Nanobody variants against an ASCH domain-containing protein

The target is an ASCH domain-containing protein from Bacteroidota: MLFKEIHLQGIKSGKINLAFRKWQKASVKIGSLLHTSVGLVEILNIEVVNESDVTDNDASNAGFADKKQLLKLLKTSSTGKIFKISVSYHSADPRIKLRQQTELLEQQFENLRKKLERLDNYSKQGYWTEKILLTIKHNPNLHAVGIAKLTGFEKEWLKLNIRKLKNMGLTISHNIGYEISPLGEHFLSRSSKD

The starting nanobody, numbered sequentially along its chain: QLQLVESGGGLVQAGGSLRLSCTASGFGYGVGWFRQGPGKEREFVASIFWDIGITFYADSVKGRFTISRDNAKNTLYLQMNSLKSEDTAVYYCATEGEAYYDSNGVIGYDYWGKGTRVTVSS

In silico complex, binder last:
Amino acid sequence: MLFKEIHLQGIKSGKINLAFRKWQKASVKIGSLLHTSVGLVEILNIEVVNESDVTDNDASNAGFADKKQLLKLLKTSSTGKIFKISVSYHSADPRIKLRQQTELLEQQFENLRKKLERLDNYSKQGYWTEKILLTIKHNPNLHAVGIAKLTGFEKEWLKLNIRKLKNMGLTISHNIGYEISPLGEHFLSRSSKD
Amino acid sequence: QLQLVESGGGLVQAGGSLRLSCTASGFGYGVGWFRQGPGKEREFVASIFWDIGITFYADSVKGRFTISRDNAKNTLYLQMNSLKSEDTAVYYCATEGEAYYDSNGVIGYDYWGKGTRVTVSS
Repeated sequence: MLFKEIHLQGIKSGKINLAFRKWQKASVKIGSLLHTSVGLVEILNIEVVNESDVTDNDASNAGFADKKQLLKLLKTSSTGKIFKISVSYHSADPRIKLRQQTELLEQQFENLRKKLERLDNYSKQGYWTEKILLTIKHNPNLHAVGIAKLTGFEKEWLKLNIRKLKNMGLTISHNIGYEISPLGEHFLSRSSKD
Repeated sequence: QLQLVESGGGLVQAGGSLRLSCTASGFGYGVGWFRQGPGKEREFVASIFWDIGITFYADSVKGRFTISRDNAKNTLYLQMNSLKSEDTAVYYCATEGEAYYDSNGVIGYDYWGKGTRVTVSS
């Protein structure tokens, strides 16, 4: 389940406590704690609703101006059920501490290297993990469009896969662009030595 | 289909020790222990990033609790030492799903055990 950054900021502040999705089956579980850029977000409840059950107040609580705006977004989906999902900010995310690690044991480094190697080997784009990490390291705060131009990767594919590196603690996302994390820099430094 | 089973909870005196175990058919990348005390919300206790073995702890348990894993047994552990009455809770094992790039990219603690109760008496 993906959230836009502005909606995540609303969830953390308490202004947003709903999300709406159109799915054949629920893609989240009640009680799950989701990793997000603002921390862990809890799924409190999931309810199937009809389009007529959606109110302007619901739309406001989901971060939309009105029901019309919300329903317009839902119509871009294929067939399926409308899920009204109750969400709440839970706590800070332990992955934040992961990205600050600058001392890896030899086995920890090797395990991380193998994880990235698997990502590269199963990708149709070839070896991408080090290329993106180096591009971000050398171009701090560069937008996804700029990184796409430098790397030759398609922008939407790039944004999705940078998220994988962020979830592993190797990058940091800002309002504008990306930065290499202390863990990511440490990994690159050790990878460059033979 | 993923099932997590905790064990090792019980009644223990303050200052004592317990070792919790969690078995599963498989663990995701981020794995951890959470707890829920009486009248409280679930809170983070400790995590391990399964493949690389990097660990993190809540400040309230740092130095007293140790998270570890055994790959051969598909088992997660929590060694709890110097137990305090504040540690009384139901302890839950949780793991990220095996969902990756084709699951819409958001990973969370989606799989939870039923919990094991720890009671610390003074």

All structures and binding outcomes here are computed predictions, and none comes from an experiment.

Trial 1 makes I107R, and the predicted grip on the target loosens sharply. Binder I107 lies against target H35, and their backbones share a hydrogen bond. With arginine, the nanobody has no reliable placement. A long, charged side chain may be hard to accommodate in this particular design, but arginine can make the same backbone bond, so the contacts leave the cause open. The starting design stays.

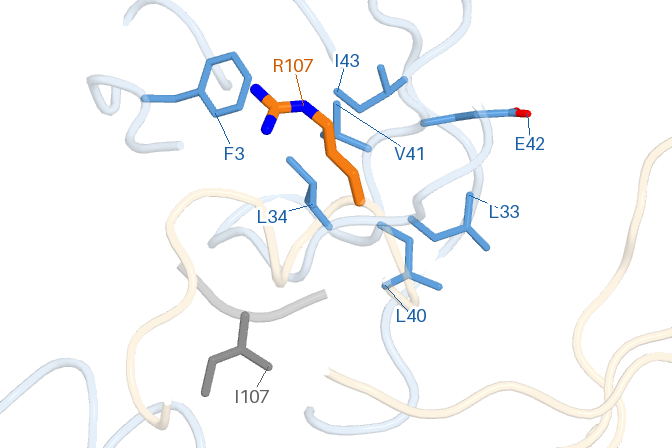
I107R overlaid on the earlier pose near target L33, L34 and L40, with the old side chain gray, the new one orange and target residues blue. The close-ups each come from a single predicted structure, whose polar contacts are dashed; the text follows the consensus of the predictions, so the two can differ.

Trial 2 makes G108W, and the computed call is far worse. Binder G108 only grazes target L33, L34 and H35, and the tryptophan variant finds no convincing position. The binder residues on either side both bond to the target's backbone, so a large ring between them probably forces the chains apart. Light contact need not mean spare room.

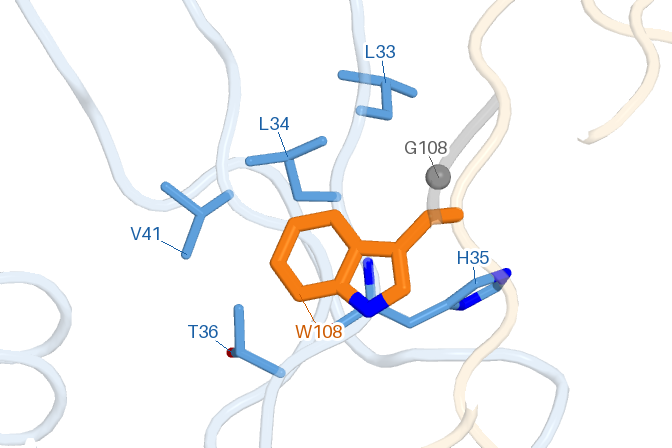
G108W overlaid on the earlier pose beside target L33, L34 and H35.

In trial 3, D110Y is expected to weaken binding greatly. Binder D110 forms a hydrogen bond with target S32, whereas the tyrosine variant yields no trustworthy complex. Tyrosine can form hydrogen bonds too, but its hydroxyl sits at the far end of a rigid ring and probably cannot stand in for a short carboxylate.

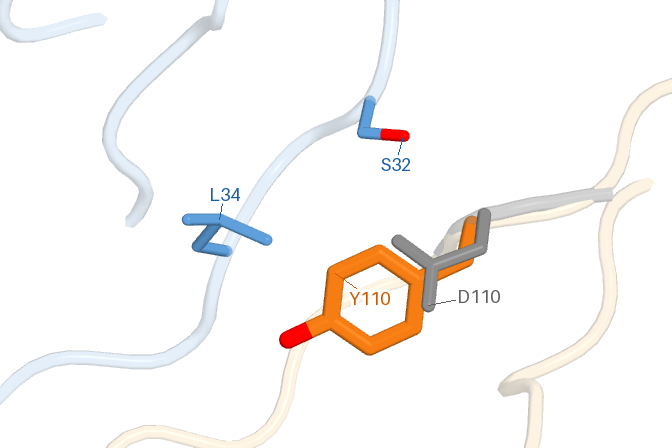
D110Y overlaid on the earlier pose beside target S32 and L34.

For trial 4, G105I, predicted affinity improves over the best design so far. Binder residue 105 only brushes target R163, both as glycine and as isoleucine, so the contacts do not explain the gain. One possibility is that the branched side chain restricts a flexible loop. G105I is carried forward.

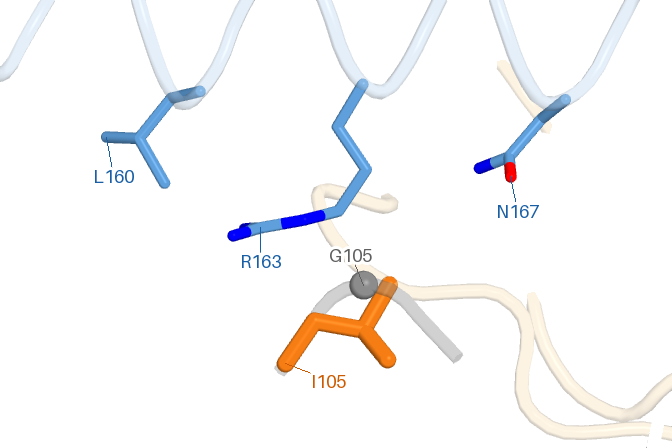
G105I with target L160, R163 and N167.

Trial 5 adds D51R, and the modelled grip becomes far looser. In the best design so far, binder D51 has a backbone hydrogen bond with target N111 and a salt bridge with target K115. The arginine variant cannot be placed with confidence. Reversing the charge likely turns attraction into repulsion beside a target helix that carries both K115 and R118.

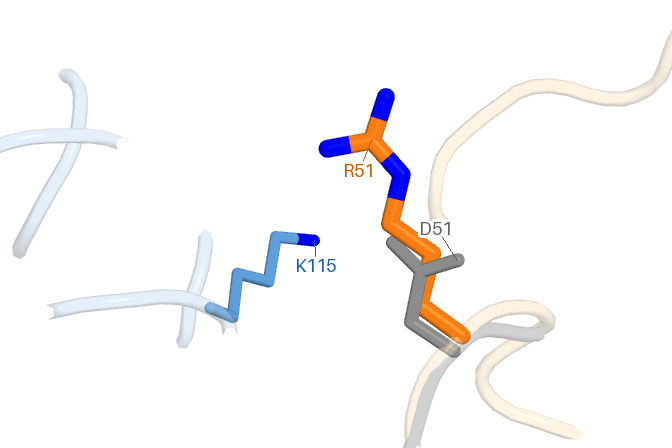
D51R overlaid on the earlier pose beside target K115.

Trial 6 tries E96Q, and the prediction comes out far worse. Binder E96 makes a hydrogen bond to target H35 and a salt bridge to target R95, and no dependable arrangement emerges with glutamine. The two side chains are nearly the same size and both form hydrogen bonds, which points to the negative charge as the feature that matters.

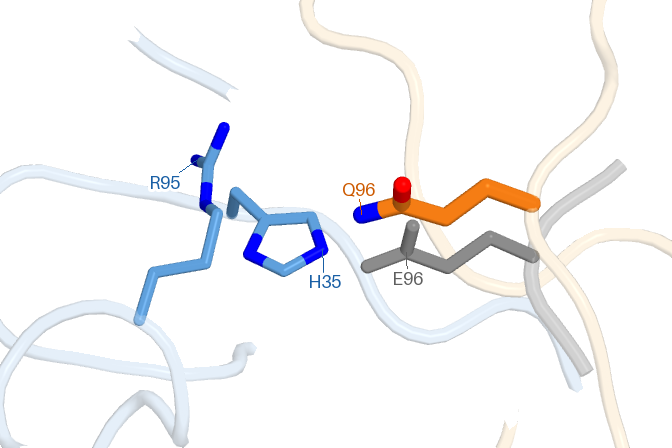
E96Q with target H35 and R95.

In trial 7, the expectation is that Y29F strengthens binding. Binder Y29 rests against target N167 and M168. The phenylalanine keeps M168 and trades N167 for target L98 and K115, while elsewhere binder F34 loses its contact with target L40. Without the hydroxyl, the ring plausibly settles more easily among leucine, methionine and the hydrocarbon stretch of lysine. Y29F joins G105I in the best design so far.

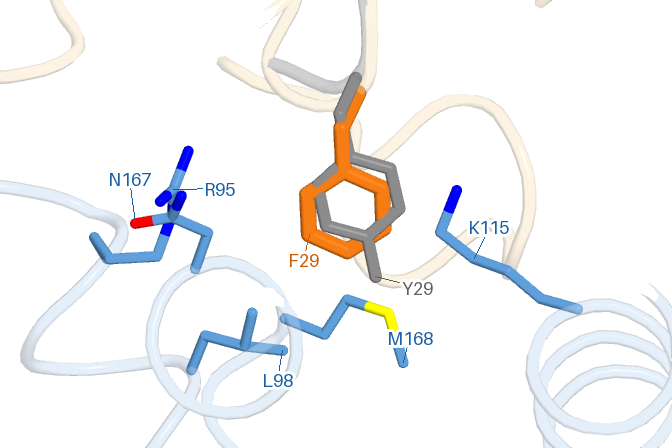
Y29F with target L98, K115, N167 and M168.

For trial 8, I54W, computed affinity falls far below that of the best design so far. Binder I54 nestles against target L98, L104 and Q108, but the tryptophan variant has no clear docking position. Both side chains are hydrophobic, so the likely problem is size and shape: a patch that suits isoleucine may not admit a broad double ring.

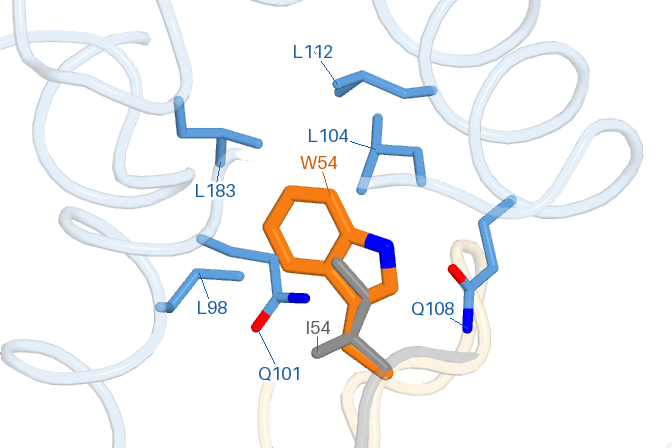
I54W overlaid on the earlier pose among target L98, Q101, L104 and Q108.

Trial 9 makes I107R again, now alongside G105I+Y29F, and the predicted grip tightens. Arginine keeps the backbone hydrogen bond to target H35, and elsewhere binder W112 gains a hydrogen bond to the backbone of target G31. The arginine forms no salt bridge that would account for the gain.

Unlike in trial 1, the isoleucine being replaced no longer packs against target H35, so it may be cheaper to give up. Neither earlier mutation can be singled out as the cause of the reversal, but it shows that a substitution's outcome can depend on the rest of the design. I107R is carried forward.

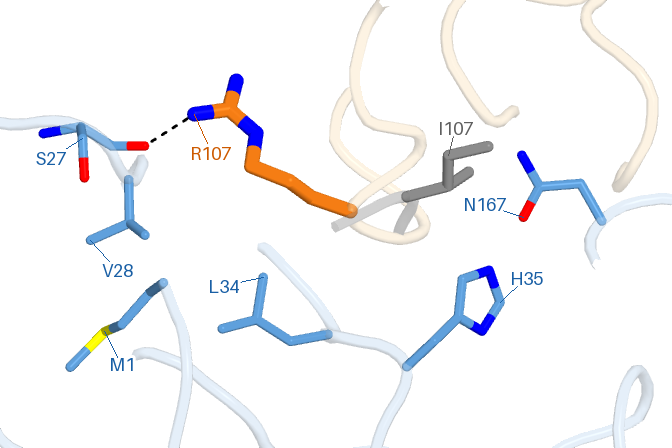
I107R with target S27, V28, L34 and H35.

Trial 10 tries Y100F, and the computed call is about even. Binder Y100 makes only glancing contact with target N167, and phenylalanine makes no lasting contact with the target. Binder G53 also loses a backbone hydrogen bond to target Q108, at no evident cost. The hydroxyl seems to matter little here, and the mutation is not kept.

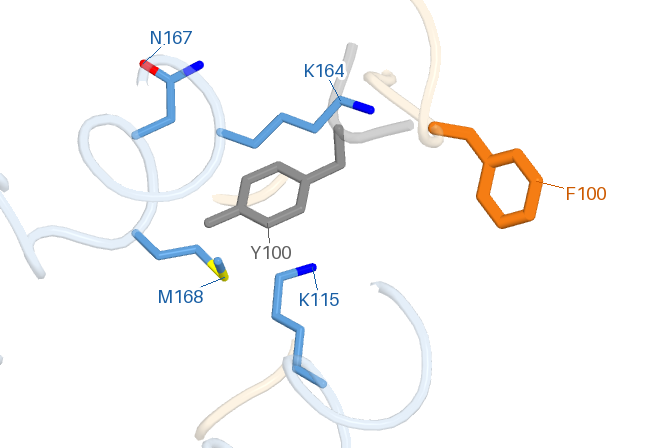
Y100F with target K115, K164, N167 and M168.

In trial 11, Y109L is predicted to weaken binding severely. Binder Y109 pairs its backbone with that of target L33 and packs against target L33 and L40. With leucine, the placement of the nanobody becomes uncertain. Hydrophobic character alone appears insufficient, perhaps because covering these two strand residues takes the reach and flat face of a ring.

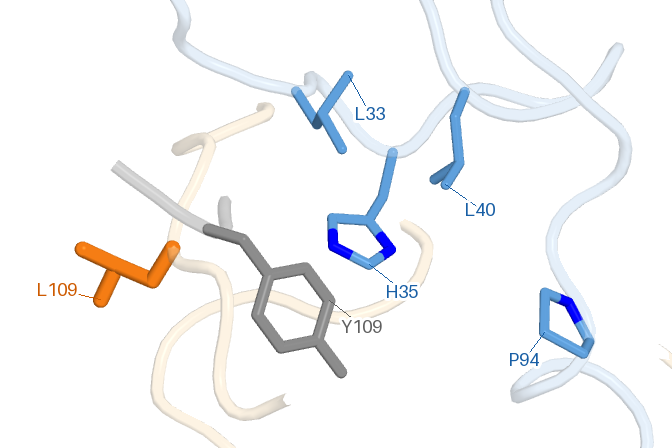
Y109L with target L33, H35, L40 and P94.

For trial 12, Y109S, modelled affinity drops steeply from the best design so far. Serine offers a hydroxyl but lacks the ring that lies on target L33 and L40, and no credible complex results. Read together with the leucine variant, this suggests that the aromatic ring is important and may help hold the backbone pairing in place.

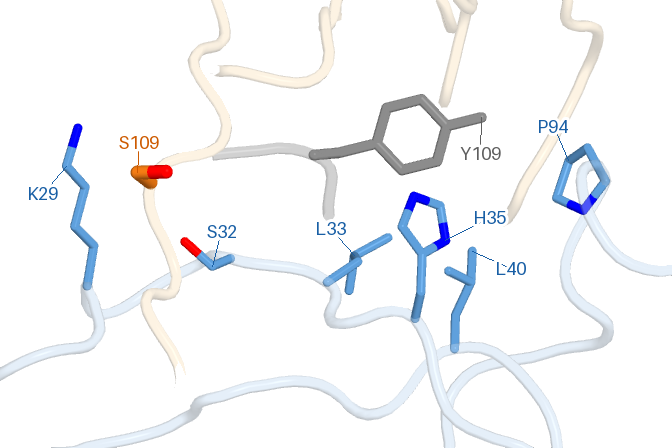
Y109S overlaid on the earlier pose near target L33, H35 and L40.

Trial 13 makes D51I, and the expected grip slackens drastically. Binder D51 now packs against target K115 as well as forming the salt bridge, and the isoleucine variant has no well-defined position on the target. Isoleucine brings no positive charge, so repulsion need not be the whole story for D51R. Losing the aspartate may be enough.

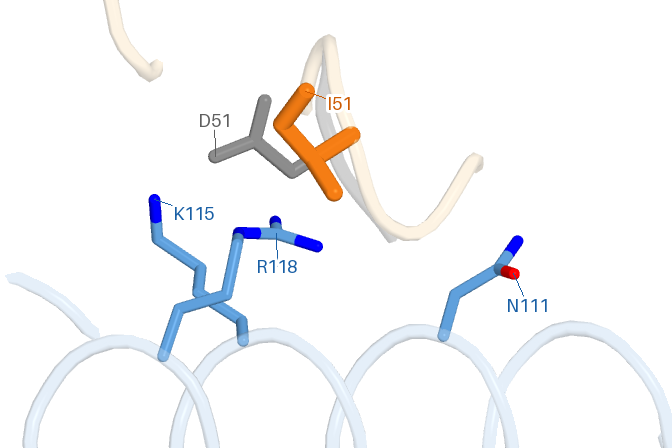
D51I overlaid on the earlier pose beside target N111, K115 and R118.

Trial 14 tries I52Q, and the predicted verdict is far worse. Binder I52 sits against target N111 and L112 and has a backbone hydrogen bond with N111. The glutamine variant cannot be docked reliably. A flexible, polar amide is probably a poor replacement for a compact hydrocarbon against the leucine on this helix.

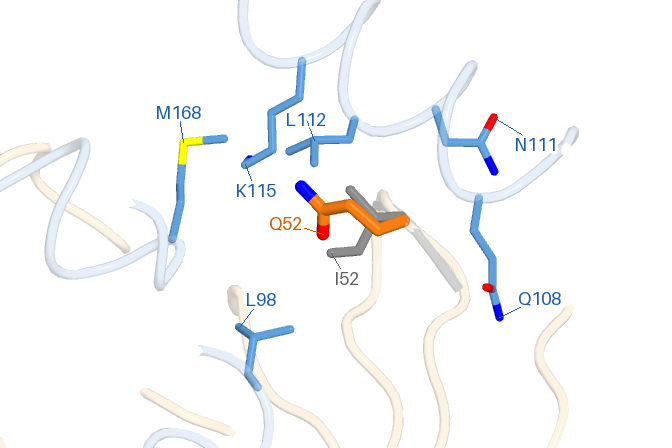
I52Q overlaid on the earlier pose near target Q108, N111, L112 and K115.

In trial 15, D51V is expected to make binding much weaker. Valine is close in size to binder D51 but cannot form its salt bridge to target K115, and again no convincing complex appears. Arginine, isoleucine and valine differ widely in size yet all fare badly, so the missing carboxylate is the simplest shared explanation.

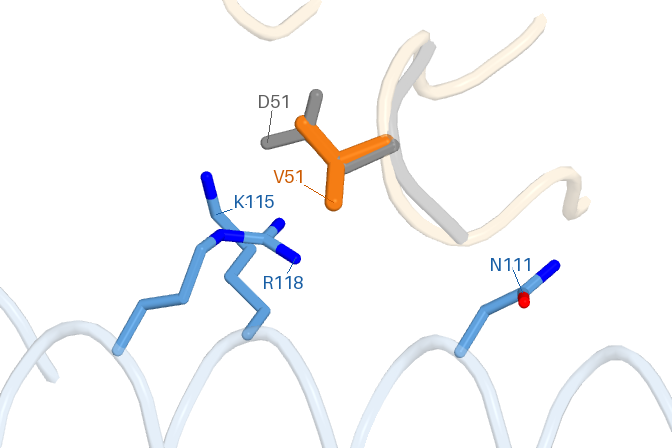
D51V overlaid on the earlier pose beside target N111, K115 and R118.

The best design overall is Y29F+G105I+I107R, which has a confidently modelled interface and is predicted to bind far better than the start: QLQLVESGGGLVQAGGSLRLSCTASGFGFGVGWFRQGPGKEREFVASIFWDIGITFYADSVKGRFTISRDNAKNTLYLQMNSLKSEDTAVYYCATEGEAYYDSNIVRGYDYWGKGTRVTVSS

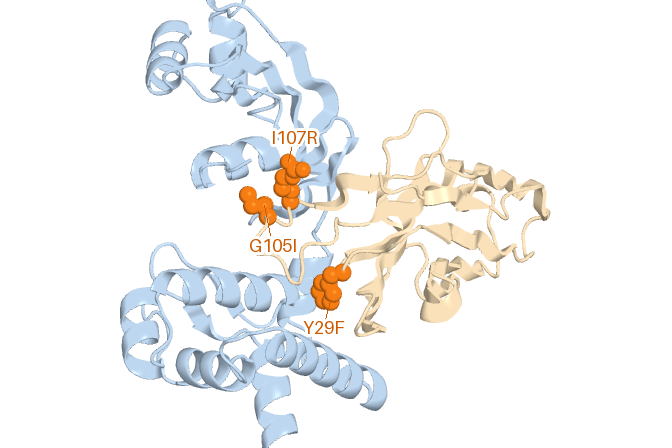
The whole final complex, with the target pale blue, the binder pale orange and the side chains of Y29F+G105I+I107R as orange spheres.

The predictions favor a binder that pairs its backbone with the target strand carrying L33 and H35, through binder positions 109 and 107. Along that stretch they prefer glycine at 108, the tyrosine ring at 109 and a short aspartate at 110 facing target S32. Isoleucine is preferred to glycine at binder 105, and arginine at 107 is favored only in the design that already has G105I+Y29F. Binder F34 and W112 also cover target L33, and binder R42 pairs with target E42, although no trial varies them.

On the target's helices, the predictions favor acidic side chains opposite basic ones, with binder D51 at target K115 and binder E96 at target R95. Around these they favor well-fitted hydrophobic groups: binder F29 against target L98 and M168, binder I52 against target L112, and binder I54 against target L98 and L104. The changes to avoid are removing either negative charge, putting a polar amide at binder 52, stripping the ring from 109, and adding a bulky ring at 54, 108 or 110.